Variants of a nanobody against an EVE domain-containing protein

The target was an EVE domain-containing protein: MPYFLFKTEPDVYSFDNFLHDQETIWDNVTNPQAVKFLREMPKGTKWIFYHTGDERRAVGTGTVLSVDPTDPKVPIVKVKVGKPLKTPKTLAEIKANPIFAQSPLVIIGRLSVVPLTEDQWDWFLILQLQIEDRRS

The starting nanobody, numbered sequentially along its chain, was: DVQLVESGGGLVQAGGSLRLSCAASGFTEEVLFEYWGRQAPGKGREWVSDIDAGSGSTYYASSVKGRFTISRDNAKNTLYLQMNNLKPEDTALYYCVKFLFSSLTLRMVWGQGTQVTVSS

A model of the two together, with the target as the first chain:
Amino acid sequence: MPYFLFKTEPDVYSFDNFLHDQETIWDNVTNPQAVKFLREMPKGTKWIFYHTGDERRAVGTGTVLSVDPTDPKVPIVKVKVGKPLKTPKTLAEIKANPIFAQSPLVIIGRLSVVPLTEDQWDWFLILQLQIEDRRS
Amino acid sequence: DVQLVESGGGLVQAGGSLRLSCAASGFTEEVLFEYWGRQAPGKGREWVSDIDAGSGSTYYASSVKGRFTISRDNAKNTLYLQMNNLKPEDTALYYCVKFLFSSLTLRMVWGQGTQVTVSS
Repeated sequence: MPYFLFKTEPDVYSFDNFLHDQETIWDNVTNPQAVKFLREMPKGTKWIFYHTGDERRAVGTGTVLSVDPTDPKVPIVKVKVGKPLKTPKTLAEIKANPIFAQSPLVIIGRLSVVPLTEDQWDWFLILQLQIEDRRS
Repeated sequence: DVQLVESGGGLVQAGGSLRLSCAASGFTEEVLFEYWGRQAPGKGREWVSDIDAGSGSTYYASSVKGRFTISRDNAKNTLYLQMNNLKPEDTALYYCVKFLFSSLTLRMVWGQGTQVTVSS
């Protein structure tokens, strides 16, 4: 199962906007490799919503509902909001974790649709569910 | 087994030139990006240049723009970095990375690096 991270400027489209909308078309992706990832995503692909700019942090999740690849340069990607991260993850925290040392997220800054490994996906979610267990 | 082997590093006087090569073998995946990075002693890894394998578009760090040129020879499966007007601050271990893609899985393969030392 593939996992991804999608970047957006929060002044353009924030996770709060996404929560309000519930579903939207994910657009404004111009890098050819990012467009290729979007064009090929299966229905149900899970992804991390990441705020760029001054925030530079992962803040929530989303799911791919459908991909219309009729125009391969401009696929129509419908997405549904997931859940906010209870503990947002900053780029500084991502860079400090060795599981990201060889990730495009820390290596290729201009890539706005970034593949994640399962371990990287789990790390984004781990603190959201495990706090009581660690404190016992 | 994927292998990336860099070569062409060495000692050069400031103002000089070197051409780095990164020869690749042992994979069948589609190459999406090809990347040169460097690491100077006591510093973190720094992006130098990359090339989008599909479009051929090239990108450069501001510190090397106009002096370095990335290119690729598809027939030889080899990535190049032409470095002109070298400066002492270019001294570093230079390494290549390939971003390989298959079945929506991205895999990165790293070379071990080639040392470039620029004397003043």

All structures and effects described here were computed, and none was measured by experiment.

The first mutant made three replacements in the starting nanobody, which served as the reference: D50I, Y59G and L106G. In CDR2, D50 had formed a salt bridge with target R110 and touched target I108, while Y59 lay against the same arginine. L106, in CDR3, had rested on target P104 and P115. In the prediction, the combination seemed unfavorable to binding. No reliable bound arrangement emerged, so the lost charge and the lost packing were both possible causes.

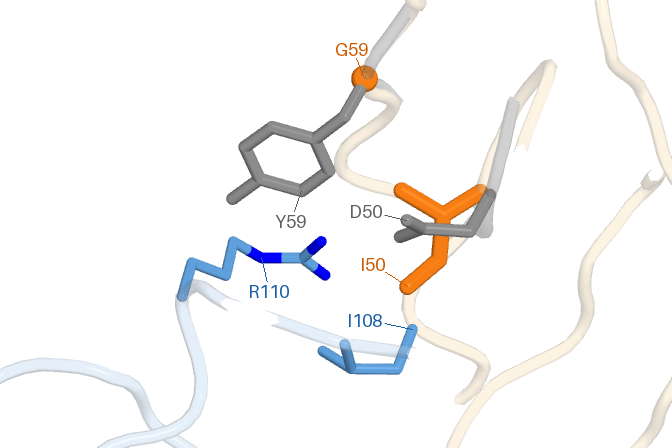
D50I and Y59G laid onto the reference pose, with old side chains in gray, new ones in orange and target I108 and R110 in blue. Here and below, any dashes link polar atoms that lie close in one sampled model; the discussion ignores those that don't recur across predictions.

The next mutant carried Y59H alone, changing the tyrosine that lay against target R110. The binder's modelled hold on the target was weaker. The complex could not be placed with confidence, but the smaller, more polar histidine ring may have offered the arginine a poorer surface.

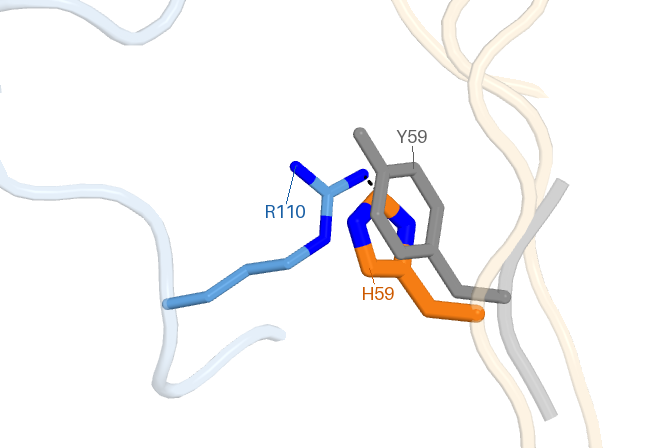
Y59H beside target R110.

L32A, L104H and M108P came together. L32, in CDR1, had touched target Q33, K36 and F37, with a backbone hydrogen bond to the glutamine. In CDR3, L104 had met target P2, E40 and P42, and M108 had covered target Q102, S103, P104 and I107. This mutant was expected to bind more tightly, and it became the reference.

A32 kept its hold on target Q33 alone, P108 touched only target Q102, and H104 added target F4. Elsewhere, binder D52 gained a hydrogen bond to target N31 and a salt bridge with target R110, and binder F101 reached target Q33. Smaller side chains may have let the loops settle differently, though no single replacement could be credited.

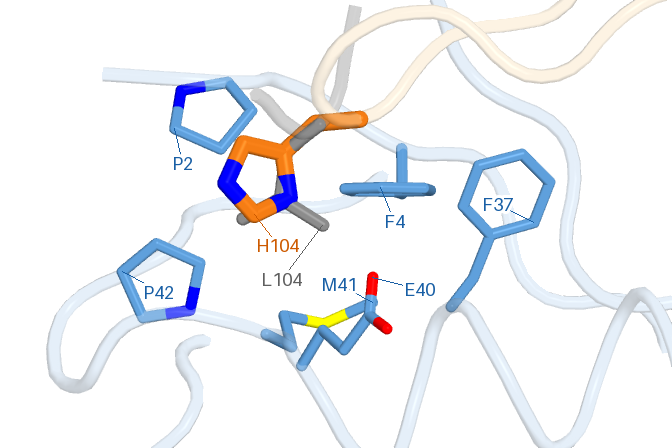
L104H among target P2, F4, F37, E40, M41 and P42.

Y59Q, F99L and P108N were then made in this new reference. Y59 had leaned on target R110, F99 of CDR3 on target P104, I107 and I108, and P108 on target Q102. Together the replacements made the computed interaction much weaker. There was no trustworthy pose to inspect, but giving up two aromatic rings and a rigid proline plausibly cost both packing and loop shape.

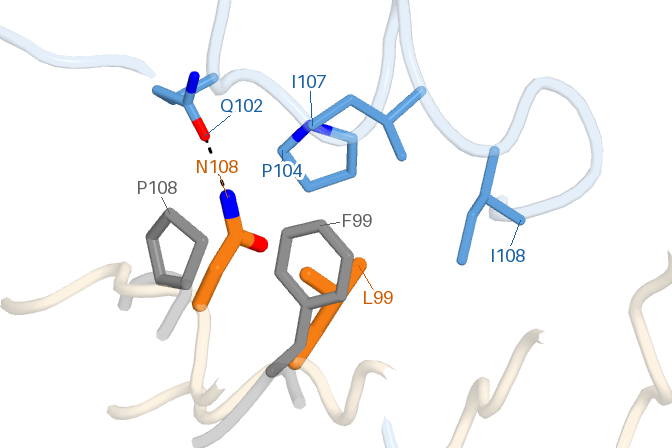
F99L and P108N near target Q102, P104, I107 and I108.

Another mutant combined F33Y, D50S and P108T. F33, in CDR1, had nestled among target Q33, I108, R110 and L111. D50 had paired with target R110, and P108 had touched target Q102. Predicted affinity fell sharply, and the binder found no well-defined position. Serine cannot supply the charge for a salt bridge, which may have been part of the cost.

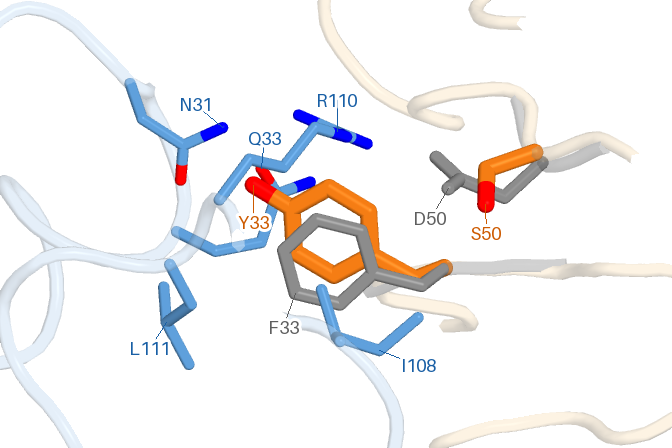
F33Y and D50S laid onto the reference pose, with target N31, Q33, I108, R110 and L111.

F33S, F101Q and H104I each exchanged a ring. F33 had sat in the patch around target I108 and L111, F101 of CDR3 against target Q33, K36 and F37, and H104 against target P2, F4, E40 and P42. The prediction was a large impairment of binding. The new contacts could not be assigned, although trading two phenylalanines for polar residues probably removed useful hydrophobic surface.

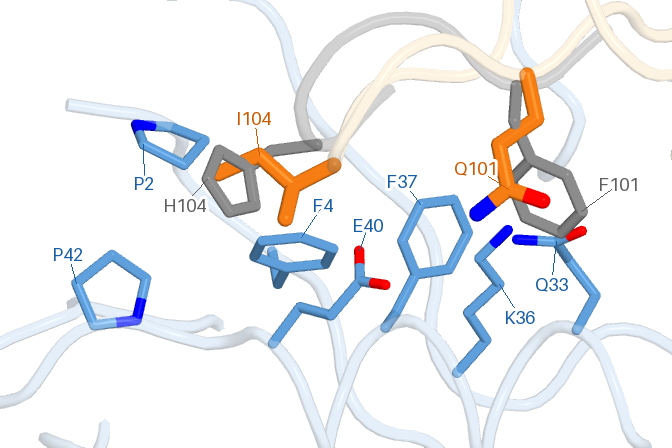
H104I and F101Q with target P2, F4, Q33, K36, F37, E40 and P42.

H104W changed only the histidine that met target P2, F4, E40 and P42. Placed in the reference, it seemed inconsequential for predicted binding and was not carried forward. Tryptophan kept those neighbors and added target M41, so touching more of this patch apparently brought no benefit in itself.

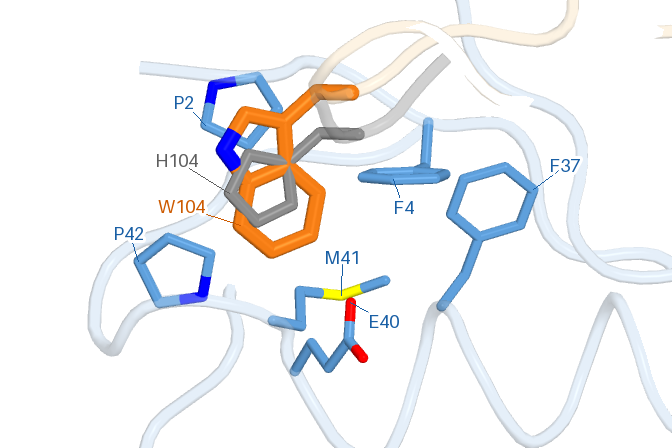
H104W facing target P2, F4, F37, E40, M41 and P42.

H104L put the starting leucine back in place of the same histidine, between target P2, F4, E40 and P42. In this mutant the modelled hold on the target was stronger, and it became the reference. Leucine touched target P2, E40 and M41, while binder D52 lost its salt bridge with target R110. An aliphatic side chain may have fitted here better than either ring, though the contacts alone did not explain the gain. The result also suggested that the earlier improvement had come from L32A, M108P or both.

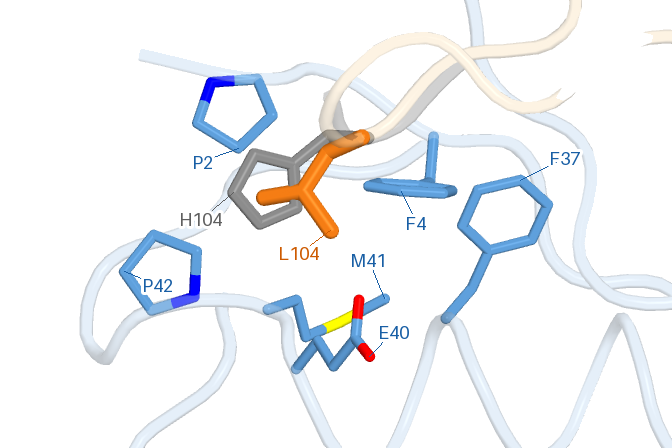
H104L facing target P2, F4, F37, E40, M41 and P42.

F33S was next paired with A53H. F33 had contacted target Q33, I108, R110 and L111, whereas A53, in CDR2, had only grazed target Q33. The mutant was expected to bind more weakly than the reference. S33 scarcely reached target Q33 and I108, and H53 found no lasting partner. The space vacated by the phenyl ring was the likelier cause, although the two replacements were not separated.

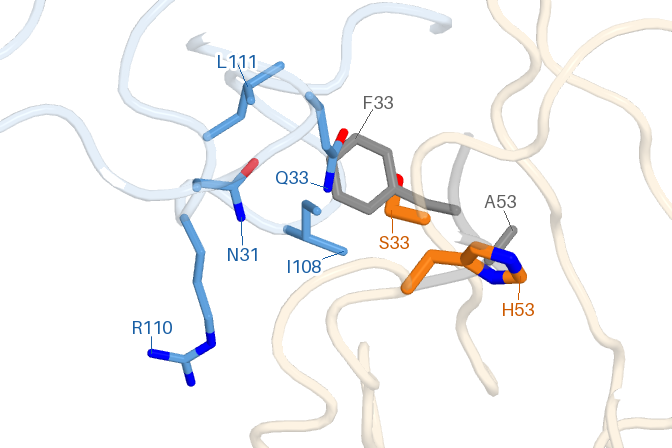
F33S and A53H near target N31, Q33, I108, R110 and L111.

A32E and D52I altered two residues that had hydrogen bonded to target Q33, A32 through its backbone. D52, in CDR2, had also touched target P32. The pair made the predicted interaction far weaker. E32 formed a salt bridge with target K36 and I52 stayed against target P32, but both hydrogen bonds disappeared, and binder F33 left target R110. The new charge pair apparently could not make up for what was lost around it.

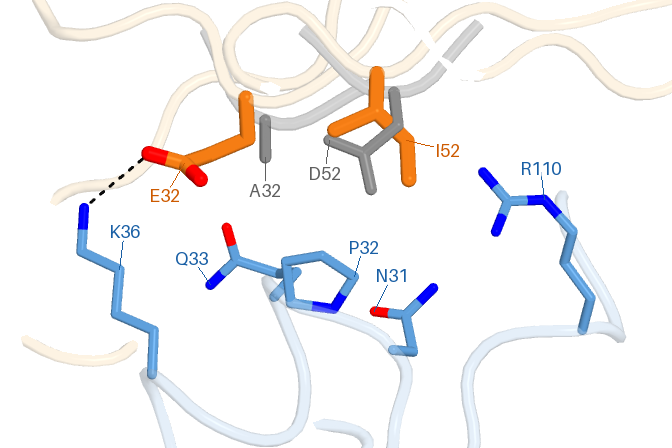
D52I and A32E with target N31, P32, Q33, K36 and R110.

Y59R, F99Y and L104R followed. Y59 had lain along target R110, F99 on target P104, I107 and I108, and L104 on target P2, E40 and M41. Computed affinity dropped steeply, with no dependable model of the complex. An arginine at binder position 59 could have repelled target R110, and the other two replacements brought polar groups to places where nonpolar ones had packed.

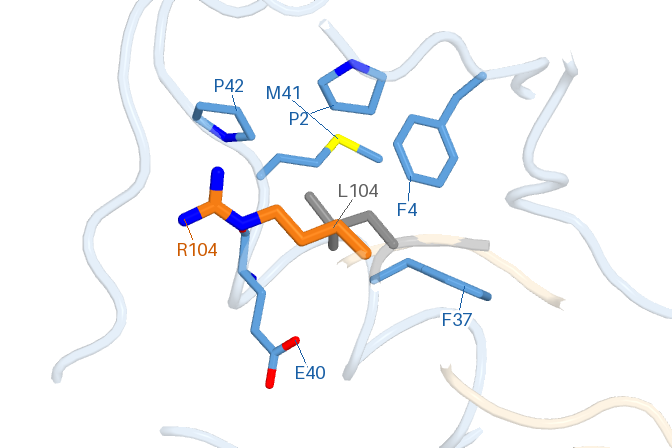
L104R among target P2, F4, F37, E40, M41 and P42.

D50E lengthened by one carbon the acid that paired with target R110. The predicted effect was an impairment. E50 still made the salt bridge and touched target I108, but binder F33 lost its contact with the arginine. Charge alone therefore seemed insufficient, and the shorter aspartate may have held the arginine where neighboring residues could pack against it.

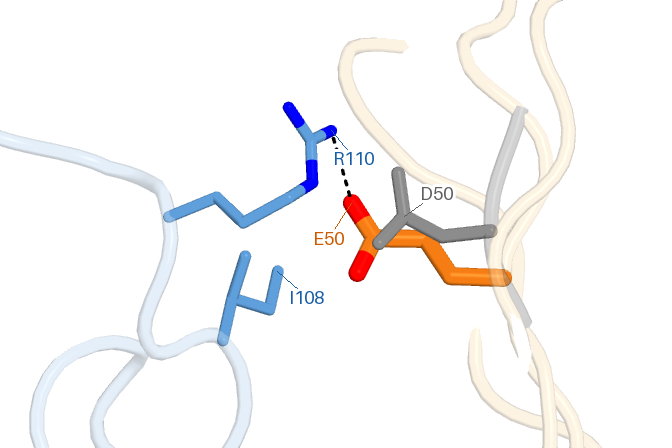
D50E beside target I108 and R110.

P108K exchanged the CDR3 proline that rested on target Q102. In the model it seemed strongly unfavorable to binding. Lysine kept that contact and even added a hydrogen bond to it. However, binder F33 parted from target R110, binder F99 parted from target I107, and binder D52 lost its hydrogen bond to target Q33. Such scattered losses suggested that proline had helped set how the whole binder sat.

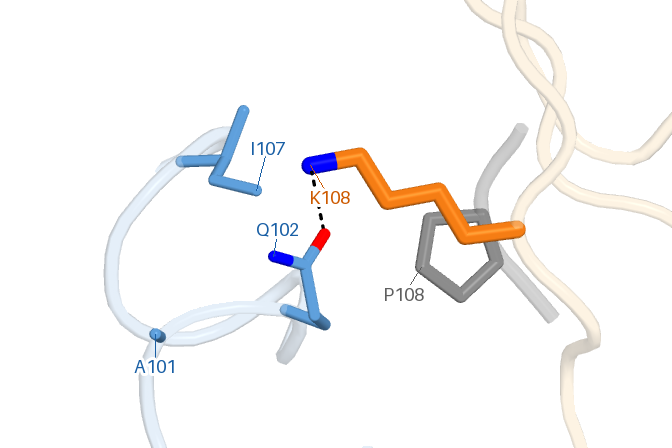
P108K near target A101, Q102 and I107.

G54A and F101Y were made together. G54, in CDR2, had just brushed target Q33, and F101 had lain against target Q33, K36 and F37. The binder's computed hold was stronger, and this mutant became the reference.

Y101 stayed on target K36 and F37 and added a hydrogen bond to target E40, while A54 made no persistent contact. Binder L106 reached target Q33, although binder A32 and D52 lost their hydrogen bonds to it. Tyrosine offered a plausible explanation, since it keeps the ring and presents a hydroxyl to the nearby acid, but a contribution from G54A could not be excluded.

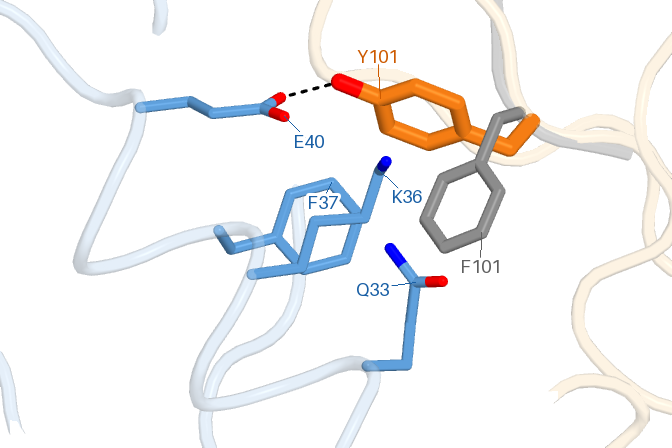
F101Y with target Q33, K36, F37 and E40.

D50Y and Y59W enlarged two residues at target R110, where D50 had supplied the salt bridge and Y59 a ring to lie against. This mutant was expected to bind far more weakly than the new reference. Both new rings touched the arginine, but the salt bridge was gone. Binder Y35 also lost a hydrogen bond to the backbone of target I107, and binder F33 and W110 lost packing against target R110 and Q102, respectively. The missing charge and the added bulk may both have mattered.

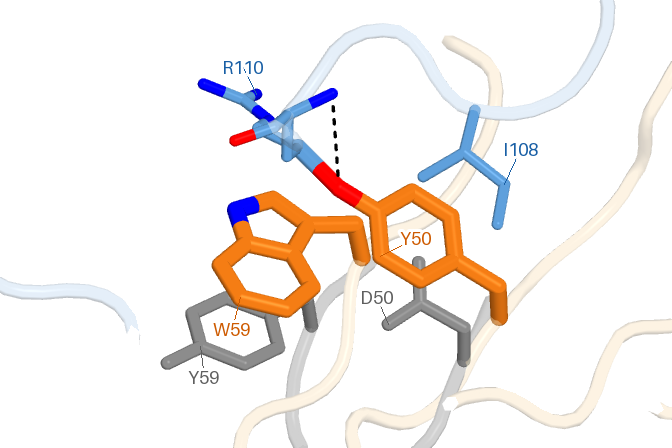
D50Y and Y59W beside target I108 and R110.

E30D, A53G and S103G shortened one residue in each CDR. E30 had formed a salt bridge with target K36, while binder A53 and S103 had no regular contact with the target. The replacements made the modelled interaction weaker. D30 no longer held the lysine, binder Y101 switched its hydrogen bond from target E40 to Q33, and binder L104 slipped off target F4 and M41. Aspartate was perhaps too short to reach, and the glycines may have loosened their loops.

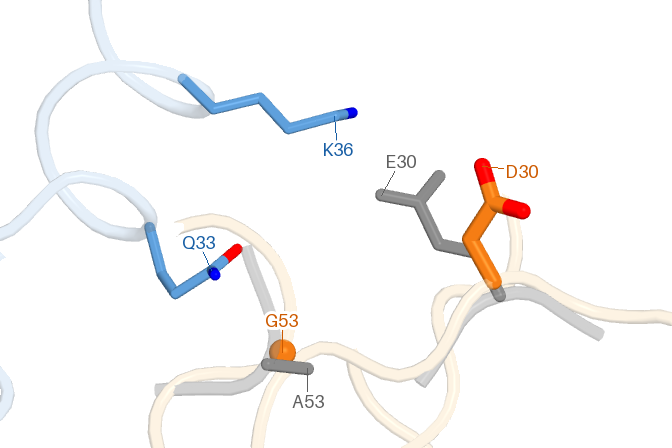
E30D and A53G near target Q33 and K36.

F33Y was then combined with L106V. F33 had been surrounded by target N31, Q33, I108, R110 and L111, and L106 by target Q33, F37, P104 and P115. Predicted affinity fell a long way. Y33 hydrogen bonded to target N31 but left the arginine, V106 retained only target F37 and P104, and binder Y35 lost its bond to the backbone of target I107. The hydroxyl may have disturbed a snug site, or valine may have been too short to fill its own.

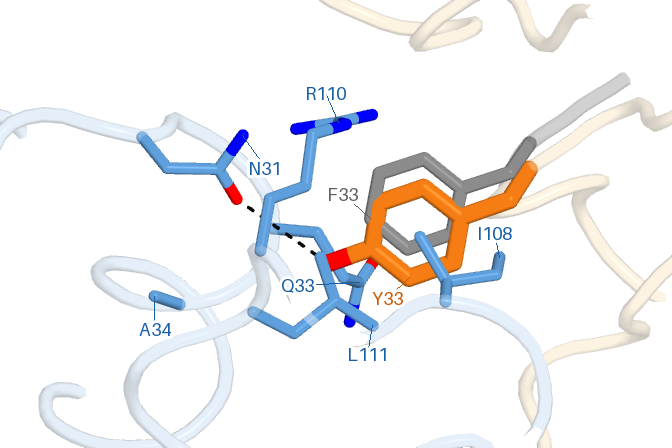
F33Y among target N31, Q33, A34, I108, R110 and L111.

D50N swapped an acid for an amide of nearly the same shape, at the residue that touched target I108 and paired with target R110. The computed result was a severe impairment. N50 made only glancing contact with the arginine. Binder W47 now touched that residue, but binder F33 lost it, and binder D52 lost its hydrogen bond to target N31. This was the clearest sign that position 50 needed its negative charge.

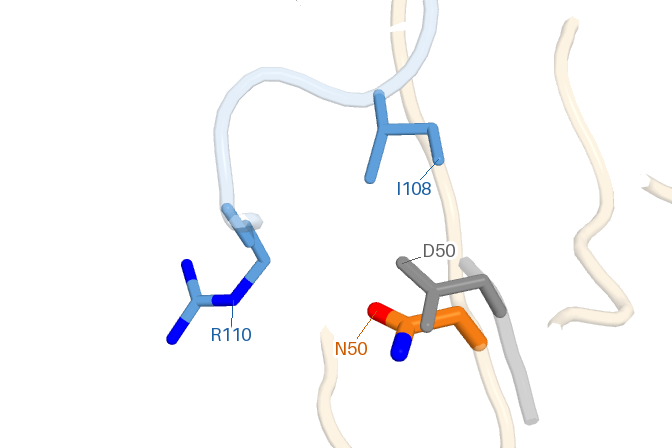
D50N beside target I108 and R110.

The best design of the series was the mutant that added G54A and F101Y. It differed from the start by L32A, G54A, F101Y and M108P, had a confidently modelled interface, and was predicted to bind far better than the starting nanobody.

Its sequence was: DVQLVESGGGLVQAGGSLRLSCAASGFTEEVAFEYWGRQAPGKGREWVSDIDAASGSTYYASSVKGRFTISRDNAKNTLYLQMNNLKPEDTALYYCVKFLYSSLTLRPVWGQGTQVTVSS

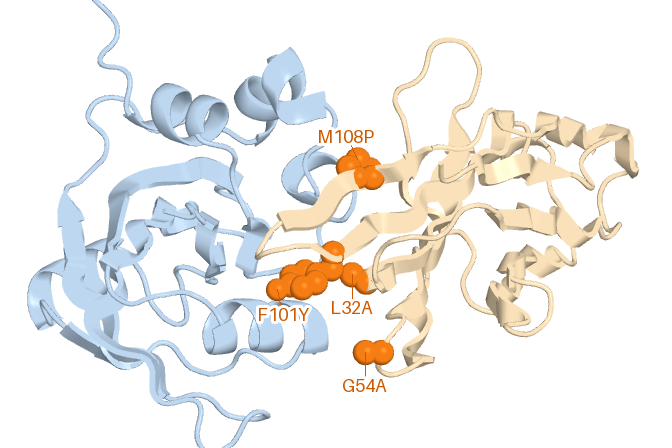
The whole final complex, with the target in pale blue, the binder in pale orange and the side chains that differ from the start as orange spheres.

Taken together, the predictions favored a binder that surrounded target R110 with an aspartate at position 50, a tyrosine at 59 and a phenylalanine at 33. The evidence was firmest at 50, where both charge and length seemed to count. In CDR3 they favored leucine over histidine or tryptophan at 104, near target P2 and M41, and proline over lysine at 108, against target Q102.

Other preferences rested on combined replacements and were less certain. These were phenylalanine at 99 and leucine at 106 for the nonpolar surface around target P104, tyrosine at 101 to reach target E40, glutamate at 30 to reach target K36, a small residue at 32, and aspartate at 52 near target N31. Binder Y35 and the framework residue W110 hydrogen bonded to target I107 and Q102, respectively, but were never varied.

The predictions argued against neutralizing or crowding the acid at target R110, and against trading the hydrophobic residues of the interface for small or polar ones. A new hydrogen bond or salt bridge was not enough to make a favored design when the packing around that arginine gave way.